Q: What surface of the target does the binder cover?

A: A mostly helical patch on a Tsi6 domain-containing protein from an unclassified Ideonella, where acidic side chains and an arginine lie among small and hydrophobic residues.

Q: The target sequence is: MTHPSPIPQALTRCLELLQTHPHSQPLQSCKAQLEYLQELVDGRRQDAQRLNEIILGVYAAREFEALDMGFAEMLYAVEDVVKTLKA

The starting design, a 90-residue minibinder, is: SKGDDEAALKVLEESVAFIQKYLKEVAEGLKGMDFDKNMKTATELINKLKVVLKAVEKSNPKLARRTAFKILALKQVYSEAKIMKANGLQ

Structure prediction before any mutation:
């Protein structure tokens, strides 16, 4: 039995929110960043320098706590993974 | 205690949310009324959030993480609003 990893969990929720907010620029940006991170973790990308462009925690604090606190918390958890990848 | 830490952040959250929304709208060119007052309020909120962050950074890492991102988010929209206001002086 495995627990959901933060990146795929957040991406799943992001896609659900996009169904009801399809033109949300913040959600579209989060989707792109989460897809990049998933590809990087899966070994399908090698351009780790773009980790410095990840702003998911800022989006969580700025945009998503009011919309969906659960999604905001998932984004904060993803930021912990990003911190580990940068180490 | 951790309950006291969360209460300290919670006291600030409504004001932070209001100022963050206001500054985002200034950065988009949609707001400008009370700019000087709200920029001062933003600076005060950033300082208060830093006090909370310092108080919790070792004892409550999840709350510290959330508080740190609130500071960064508020600083981001502060900078964007300041740039928009300077460019809108025509």
């Amino acid at each position: 039995m495995t627990h959901p990893s933060p990146i795929p969990q957040a991406l799943t929720r992001c896609l659900e929110l996009l169904q009801t907010h399809p033109h949300s620029q913040p959600l579209q940006s989060c989707k792109a960043q989460l897809e990049y991170l998933q590809e990087l973790v899966d070994g399908r990308r090698q351009d780790a320098q773009r980790l410095n462009e990840i702003i998911l925690g800022v989006y969580a604090a700025r945009e998503f706590e009011a919309l969906d606190m659960g999604f905001a918390e998932m984004l904060y958890a993803v930021e912990d993974v990003v911190k580990t990848l940068k180490a | 205690s951790k309950g006291d830490d969360e209460a300290a952040l919670k006291v600030l959250e409504e004001s932070v949310a209001f100022i963050q929304k206001y500054l985002k709208e200034v950065a988009e060119g949609l707001k400008g009324m009370d700019f000087d007052k709200n920029m001062k309020t933003a600076t005060e909120l950033i300082n208060k959030l830093k006090v909370v962050l310092k108080a919790v950074e070792k004892s409550n890492p999840k709350l510290a993480r959330r508080t740190a991102f609130k500071i960064l988010a508020l600083k981001q929209v502060y900078s964007e609003a300041k740039i928009m206001k300077a460019n809108g002086l025509q």

How are its variants judged?

A: None of these binders has been made or tested, so all structures and effects on binding are predictions. Each trial places substitutions in the template, the best binder so far, and is compared with it.

Q: What does Arg65Tyr/Arg66Lys/Phe69Trp/Lys70Met do in binder helix 3?

A: It ranks far lower, with no reliable placement on the target. In the template, Arg65 forms a salt bridge with target Asp80, Arg66 and Lys70 pair with target Glu65, and Phe69 rests against target Gly57, Val58, Tyr76 and Glu79. Removing two positive charges while enlarging the ring may spoil that fit.

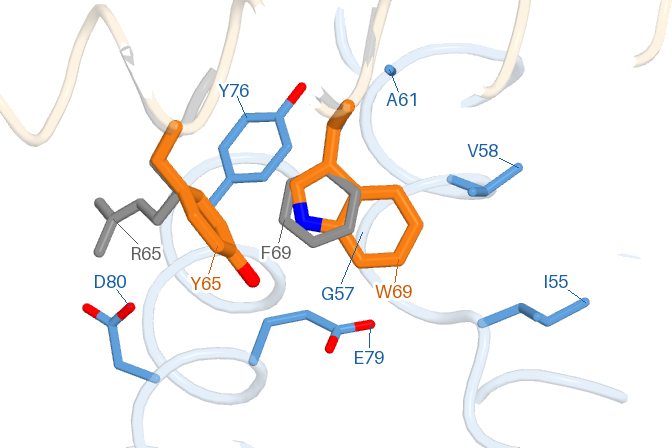
Phe69Trp and Arg65Tyr, with old side chains gray, new ones orange, and target residues including Gly57, Tyr76 and Asp80 blue. These views use one predicted model apiece and draw its polar contacts as dashes; the text goes by what most predictions agree on, which may be fewer bonds.

Q: How about Gln20Tyr/Phe69Lys?

A: The pair is computed to be strongly unfavorable. Gln20, in helix 1, normally hydrogen-bonds to the backbone of target Ala61 and Arg62. The variant's pose is uncertain, but tyrosine may not reproduce those bonds, and charged lysine lacks phenylalanine's flat packing face.

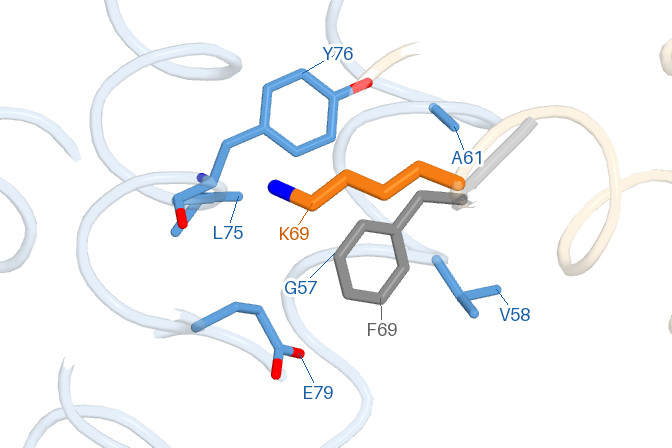
Phe69Lys beside target Gly57, Val58 and Tyr76.

Q: And Val77Ile/Ser79Asn, further along helix 3?

A: The ranking is about the same, so the template stays. Isoleucine leans on target Arg62 as valine does, suggesting room for an extra carbon, and neither residue at 79 makes lasting contact. Binder Gln20 loses its bond to target Ala61.

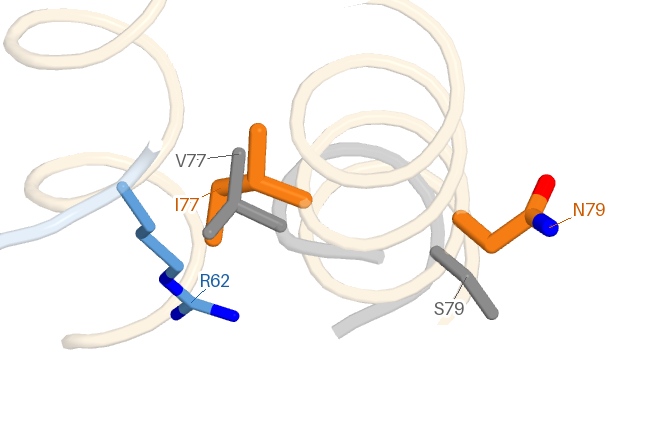
Val77Ile and Ser79Asn with target Arg62.

Q: What happens with Glu13Arg/Lys24Arg/Ala73Leu/Gln76Leu, spanning helices 1 and 3?

A: It underperforms in silico and lacks a dependable pose. Arg13 should relieve repulsion from target Glu65, and Arg24 keeps the charge that pairs with target Glu63. However, Leu73 may crowd target Ala61 and Arg62, and Leu76 cannot make glutamine's hydrogen bond to that arginine.

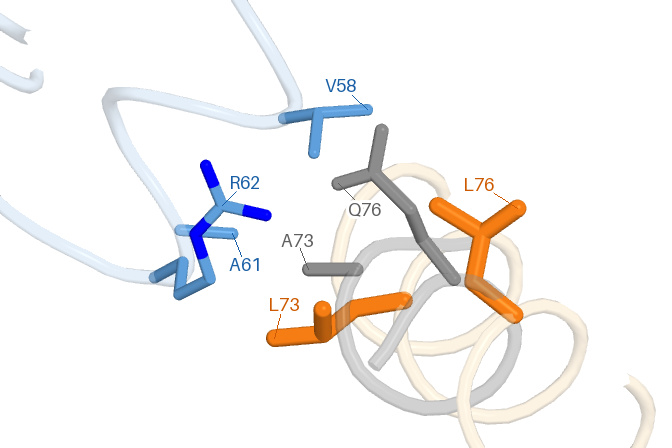
Ala73Leu and Gln76Leu near target Val58, Ala61 and Arg62.

Q: Where does Lys24Thr/Arg65Val rank?

A: Far lower. Short, neutral side chains replace the salt-bridge partners of target Glu63 and Asp80, and valine has less reach toward target Tyr76. Either substitution could explain why no clear binding mode emerges.

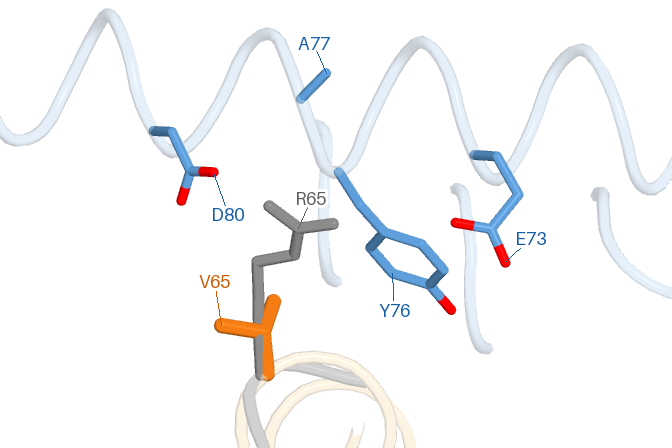
Arg65Val with target Tyr76 and Asp80.

Q: What comes of Phe69Val/Ala73Arg, one helical turn apart?

A: This is predicted to destabilize the complex greatly, leaving its geometry unresolved. Valine probably cannot cover the ring's footprint, while Arg73 puts bulk and positive charge where alanine fits against target Ala61 and Arg62.

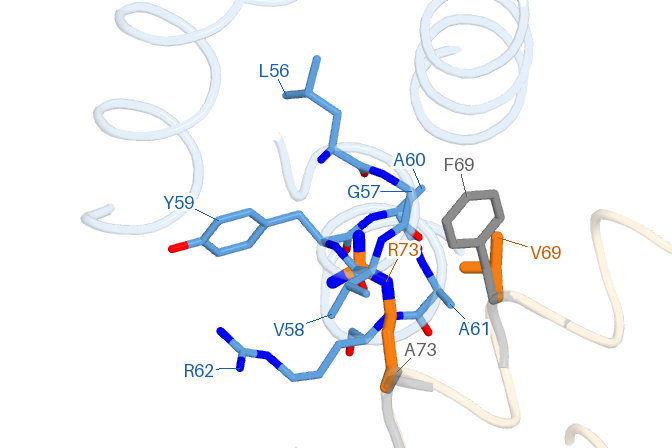
Phe69Val and Ala73Arg near target Gly57, Ala61 and Arg62.

Q: How does Gln76Tyr/Gly88Lys fare in helix 3?

A: It ranks far higher and becomes the template. Position 76 trades its hydrogen bond to target Arg62 for packing against target Val58, while 88 has no steady contact before or after. Binder Ile19 and Leu23 now meet target Arg62, and Gln20 reaches target Ala66. Binder Glu13 no longer sits close to target Glu65, though the Lys24 salt bridge and one Gln20 backbone bond disappear. Broader nonpolar packing may explain the gain, but neither substitution is isolated.

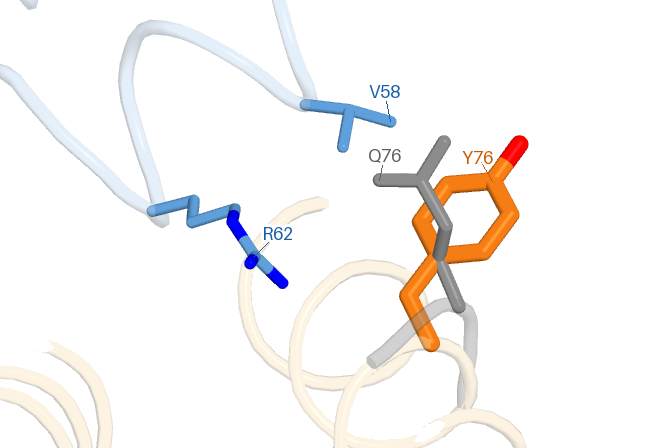
Gln76Tyr with target Val58 and Arg62.

Q: What about Arg66Tyr/Phe69Gln/Lys70Leu/Leu72Asp, in the same helix?

A: The set is computed to be highly unfavorable, and its contacts cannot be trusted. It removes both positive partners of target Glu65 and the ring at 69. It also puts a carboxylate where Leu72 touches target Val58, probably a poor match for that hydrophobic side chain.

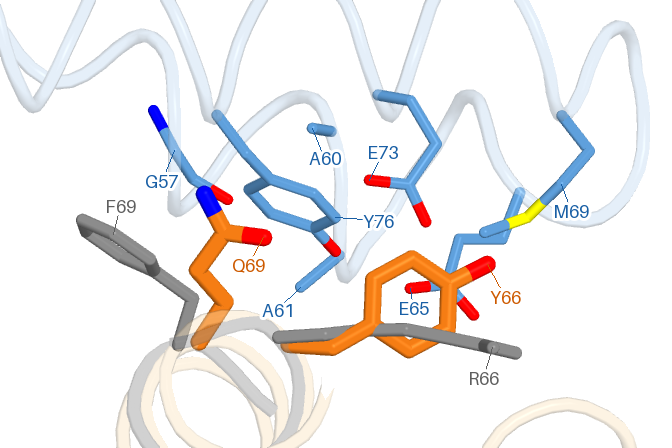
Arg66Tyr and Phe69Gln near target Gly57, Glu65 and Tyr76.

Q: And Lys70Met/Ala81Leu, also in helix 3?

A: It ranks about level and is not kept. Met70 preserves packing against target Ala61 but gives up lysine's backbone hydrogen bond there and its salt bridge to target Glu65, so those bonds appear dispensable. Binder Arg66 and Ala73 lose some packing, and position 81 makes no sustained contact.

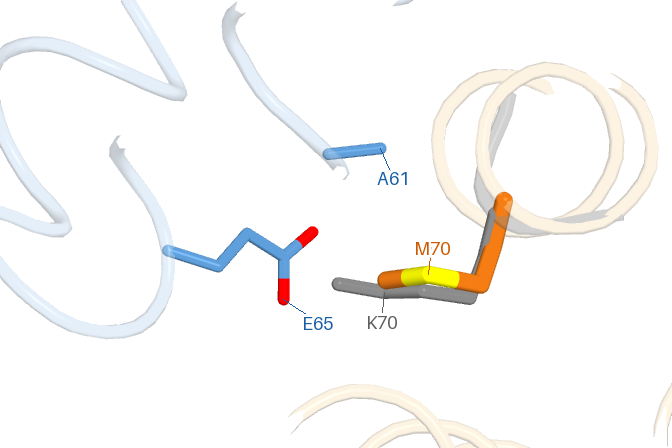
Lys70Met beside target Ala61 and Glu65.

Q: What is the effect of Ile19Glu/Gln20Arg/Arg65Asn/Phe69Trp?

A: It underperforms heavily in silico. In helix 1, Glu19 and Arg20 only graze target Arg62 and Ala66, where their predecessors pack. Asn65 gives up salt bridges to target Glu73 and Asp80, and binder Lys70 loses its own. Trp69 still covers the phenylalanine site, so the surrounding losses may matter more.

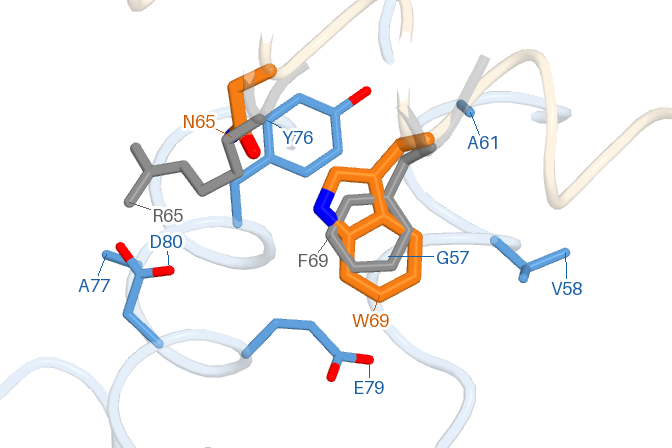
Phe69Trp and Arg65Asn with target Gly57, Tyr76 and Asp80.

Q: How does Ala42Val/Lys70Met/Tyr76Gln/Asn87Leu compare?

A: It outperforms the template in silico, and all four substitutions carry forward. Met70 again keeps only the packing against target Ala61, while Gln76 leaves target Val58 and recovers its hydrogen bond to target Arg62. Positions 42, in helix 2, and 87, in helix 3, make no steady target contact. The contacts do not readily explain this gain.

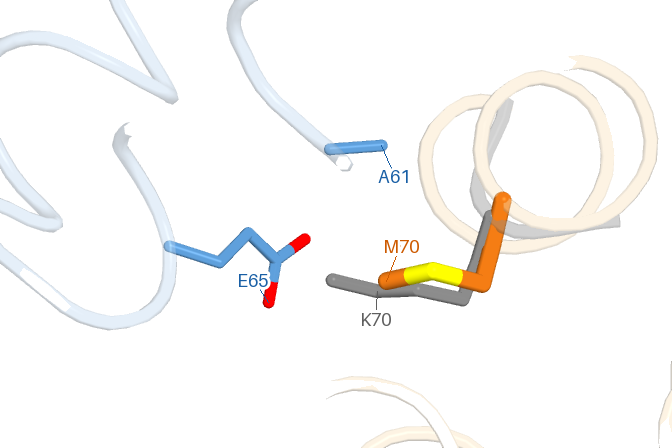
Lys70Met with target Ala61 and Glu65.

Q: What does Gln76Leu/Glu80Tyr do?

A: It is predicted to destabilize the complex severely. In the template, these helix 3 residues hold target Arg62 through a hydrogen bond and a salt bridge. No convincing pose remains, perhaps because leucine cannot accept the bond and tyrosine lacks the charge.

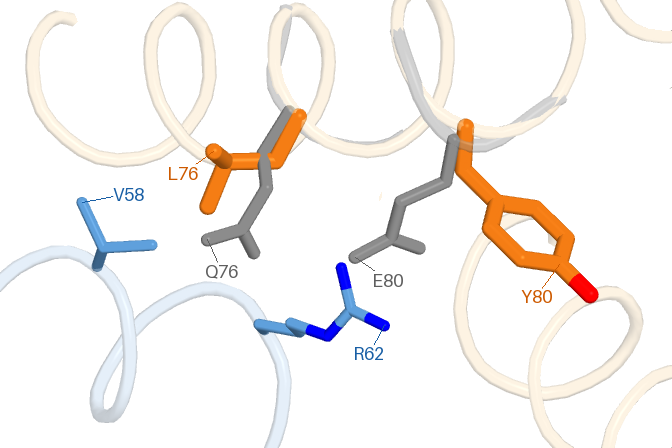
Gln76Leu and Glu80Tyr near target Val58 and Arg62.

Q: And Arg66Val/Glu80Asp?

A: This trial ranks much lower, with the binder's position uncertain. Valine cannot replace Arg66's salt bridge to target Glu65 and probably falls short of target Met69 and Tyr76. Aspartate keeps the charge at 80 but may be too short for target Arg62.

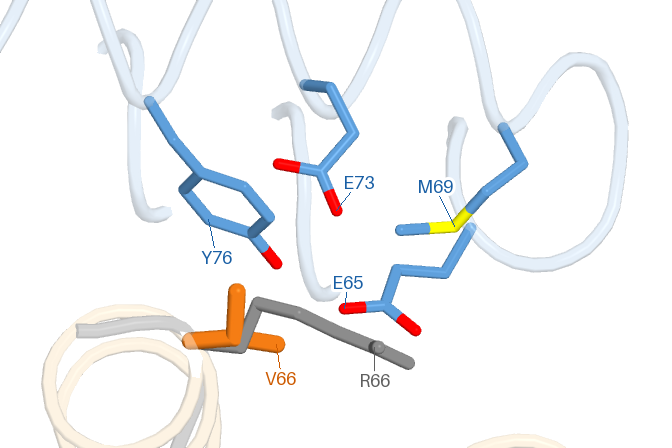
Arg66Val beside target Glu65, Met69 and Tyr76.

Q: What is predicted for Phe69Leu/Gln76Lys?

A: A large destabilization of the complex, without a well-defined pose. Leucine is hydrophobic but may fit target Gly57 and Tyr76 less well than a flat ring. Lysine replaces a hydrogen-bond partner of target Arg62 with a potentially repelling charge.

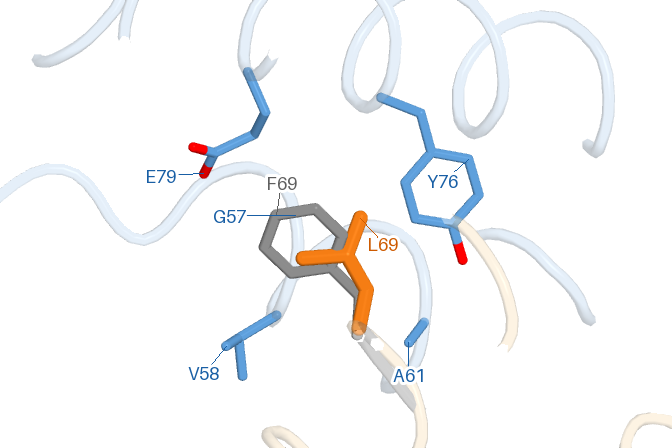
Phe69Leu with target Gly57, Tyr76 and Glu79.

Q: How about Met70Val/Val77Lys?

A: It ranks far lower. Val70 merely brushes target Ala61, where the longer methionine packs. Lys77 makes more contact with target Arg62 than valine does, but brings like charges together. Binder Val16 also loses target Ala66, and binder Arg65 its bridge to target Glu73, suggesting a wider disturbance.

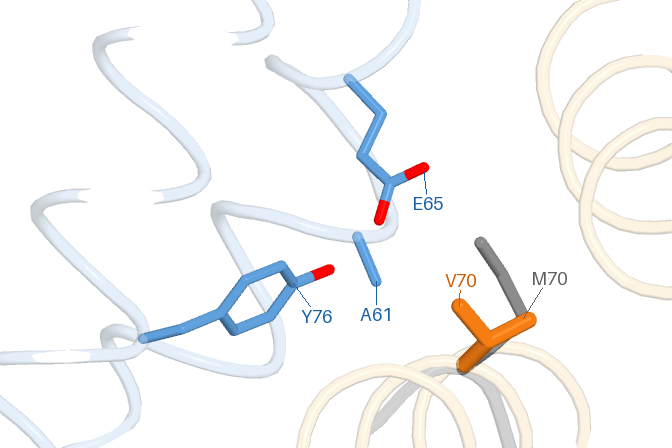
Met70Val near target Ala61, Glu65 and Tyr76.

Q: What follows from Arg66His/Phe69His/Ala73Gly/Glu80His, along helix 3?

A: The combination is computed to be very unfavorable and cannot be placed reliably. Mostly neutral histidine is unlikely to sustain the salt bridges to target Glu65 and Arg62, and offers a smaller, more polar ring at 69. Glycine removes the methyl touching target Arg62 and may loosen the helix.

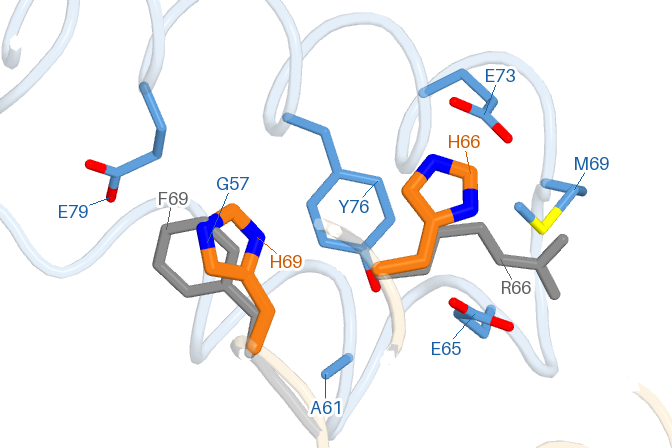
Phe69His and Arg66His with target Gly57, Glu65 and Tyr76.

Q: Where does Arg66Leu/Gln76Tyr land?

A: It ranks far below the template, with no trustworthy pose. The substitutions remove the salt bridge to target Glu65 and glutamine's bond to target Arg62. Since an earlier template carries Tyr76, losing Arg66 is the likelier cause, especially with Lys70 already gone.

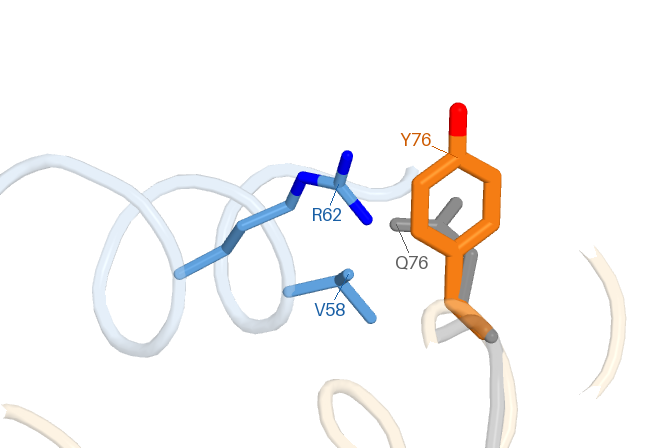
Gln76Tyr beside target Val58 and Arg62.

Q: And Ile19Leu/Phe69Gly?

A: It underperforms by a wide margin in silico, leaving the interface undefined. Leucine is a modest change to a side chain lying against target Arg62. Glycine deletes the whole ring covering target Gly57, Tyr76 and Glu79, presumably the greater loss.

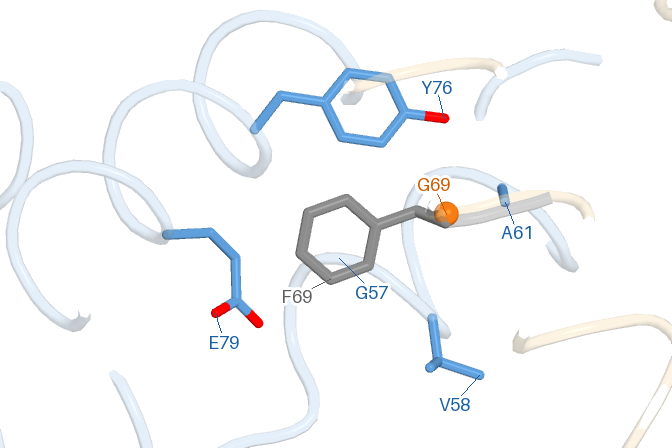
Phe69Gly near target Gly57, Tyr76 and Glu79.

Q: What about Leu23Gly/Arg65Phe/Arg66Ser/Glu80Ile?

A: It is computed to be strongly unfavorable. Gly23 removes a helix 1 contact with target Arg62, and the others eliminate the charges paired with target Glu73, Asp80, Glu65 and Arg62. Together these losses plausibly explain why no credible pose appears.

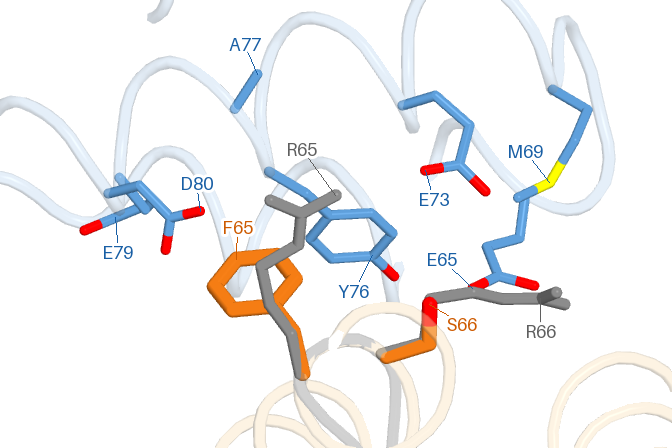
Arg65Phe and Arg66Ser with target Glu65, Glu73, Tyr76 and Asp80.

Q: Which design is best overall?

A: The one carrying Ala42Val/Lys70Met/Asn87Leu/Gly88Lys, which ranks far higher than the start and has a confidently predicted interface. Its sequence is: SKGDDEAALKVLEESVAFIQKYLKEVAEGLKGMDFDKNMKTVTELINKLKVVLKAVEKSNPKLARRTAFMILALKQVYSEAKIMKALKLQ

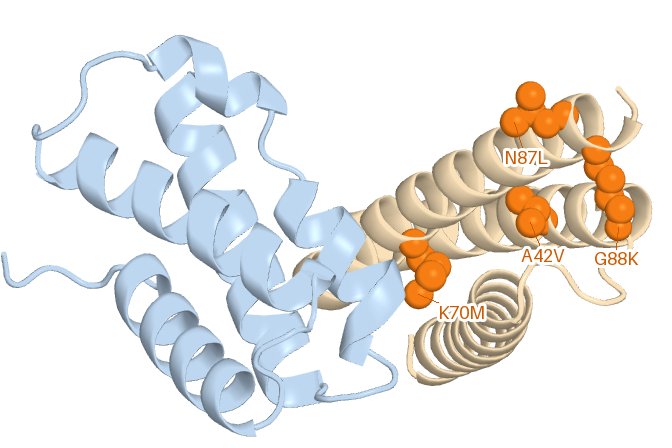
The whole final complex, target pale blue and binder pale orange, with side chains that differ from the start as orange spheres.

Q: What does this target want from a binder?

A: The predictions favor a helix 3 that combines charge pairing with close packing. Binder Arg65 pairs with target Glu73 and Asp80, binder Arg66 pairs with target Glu65, and both lie against target Tyr76. Binder Phe69 sets its ring over target Gly57, Tyr76 and Glu79. Binder position 70 suits a long side chain, methionine or lysine, that reaches target Ala61.

They also favor surrounding target Arg62, with nonpolar contacts from binder Ile19, Leu23 and a small Ala73, a hydrogen bond from Gln76 and a salt bridge from Glu80. Tyrosine at binder position 76 offers packing against target Val58 instead, in some backgrounds. Binder Val16 and Gln20 cover target Ala66 from helix 1.

The predictions argue against replacing binder Arg65, Arg66, Phe69 or Glu80, enlarging Ala73, or adding positive charge beside target Arg62. Because every trial combines substitutions, these preferences for individual positions remain inferences.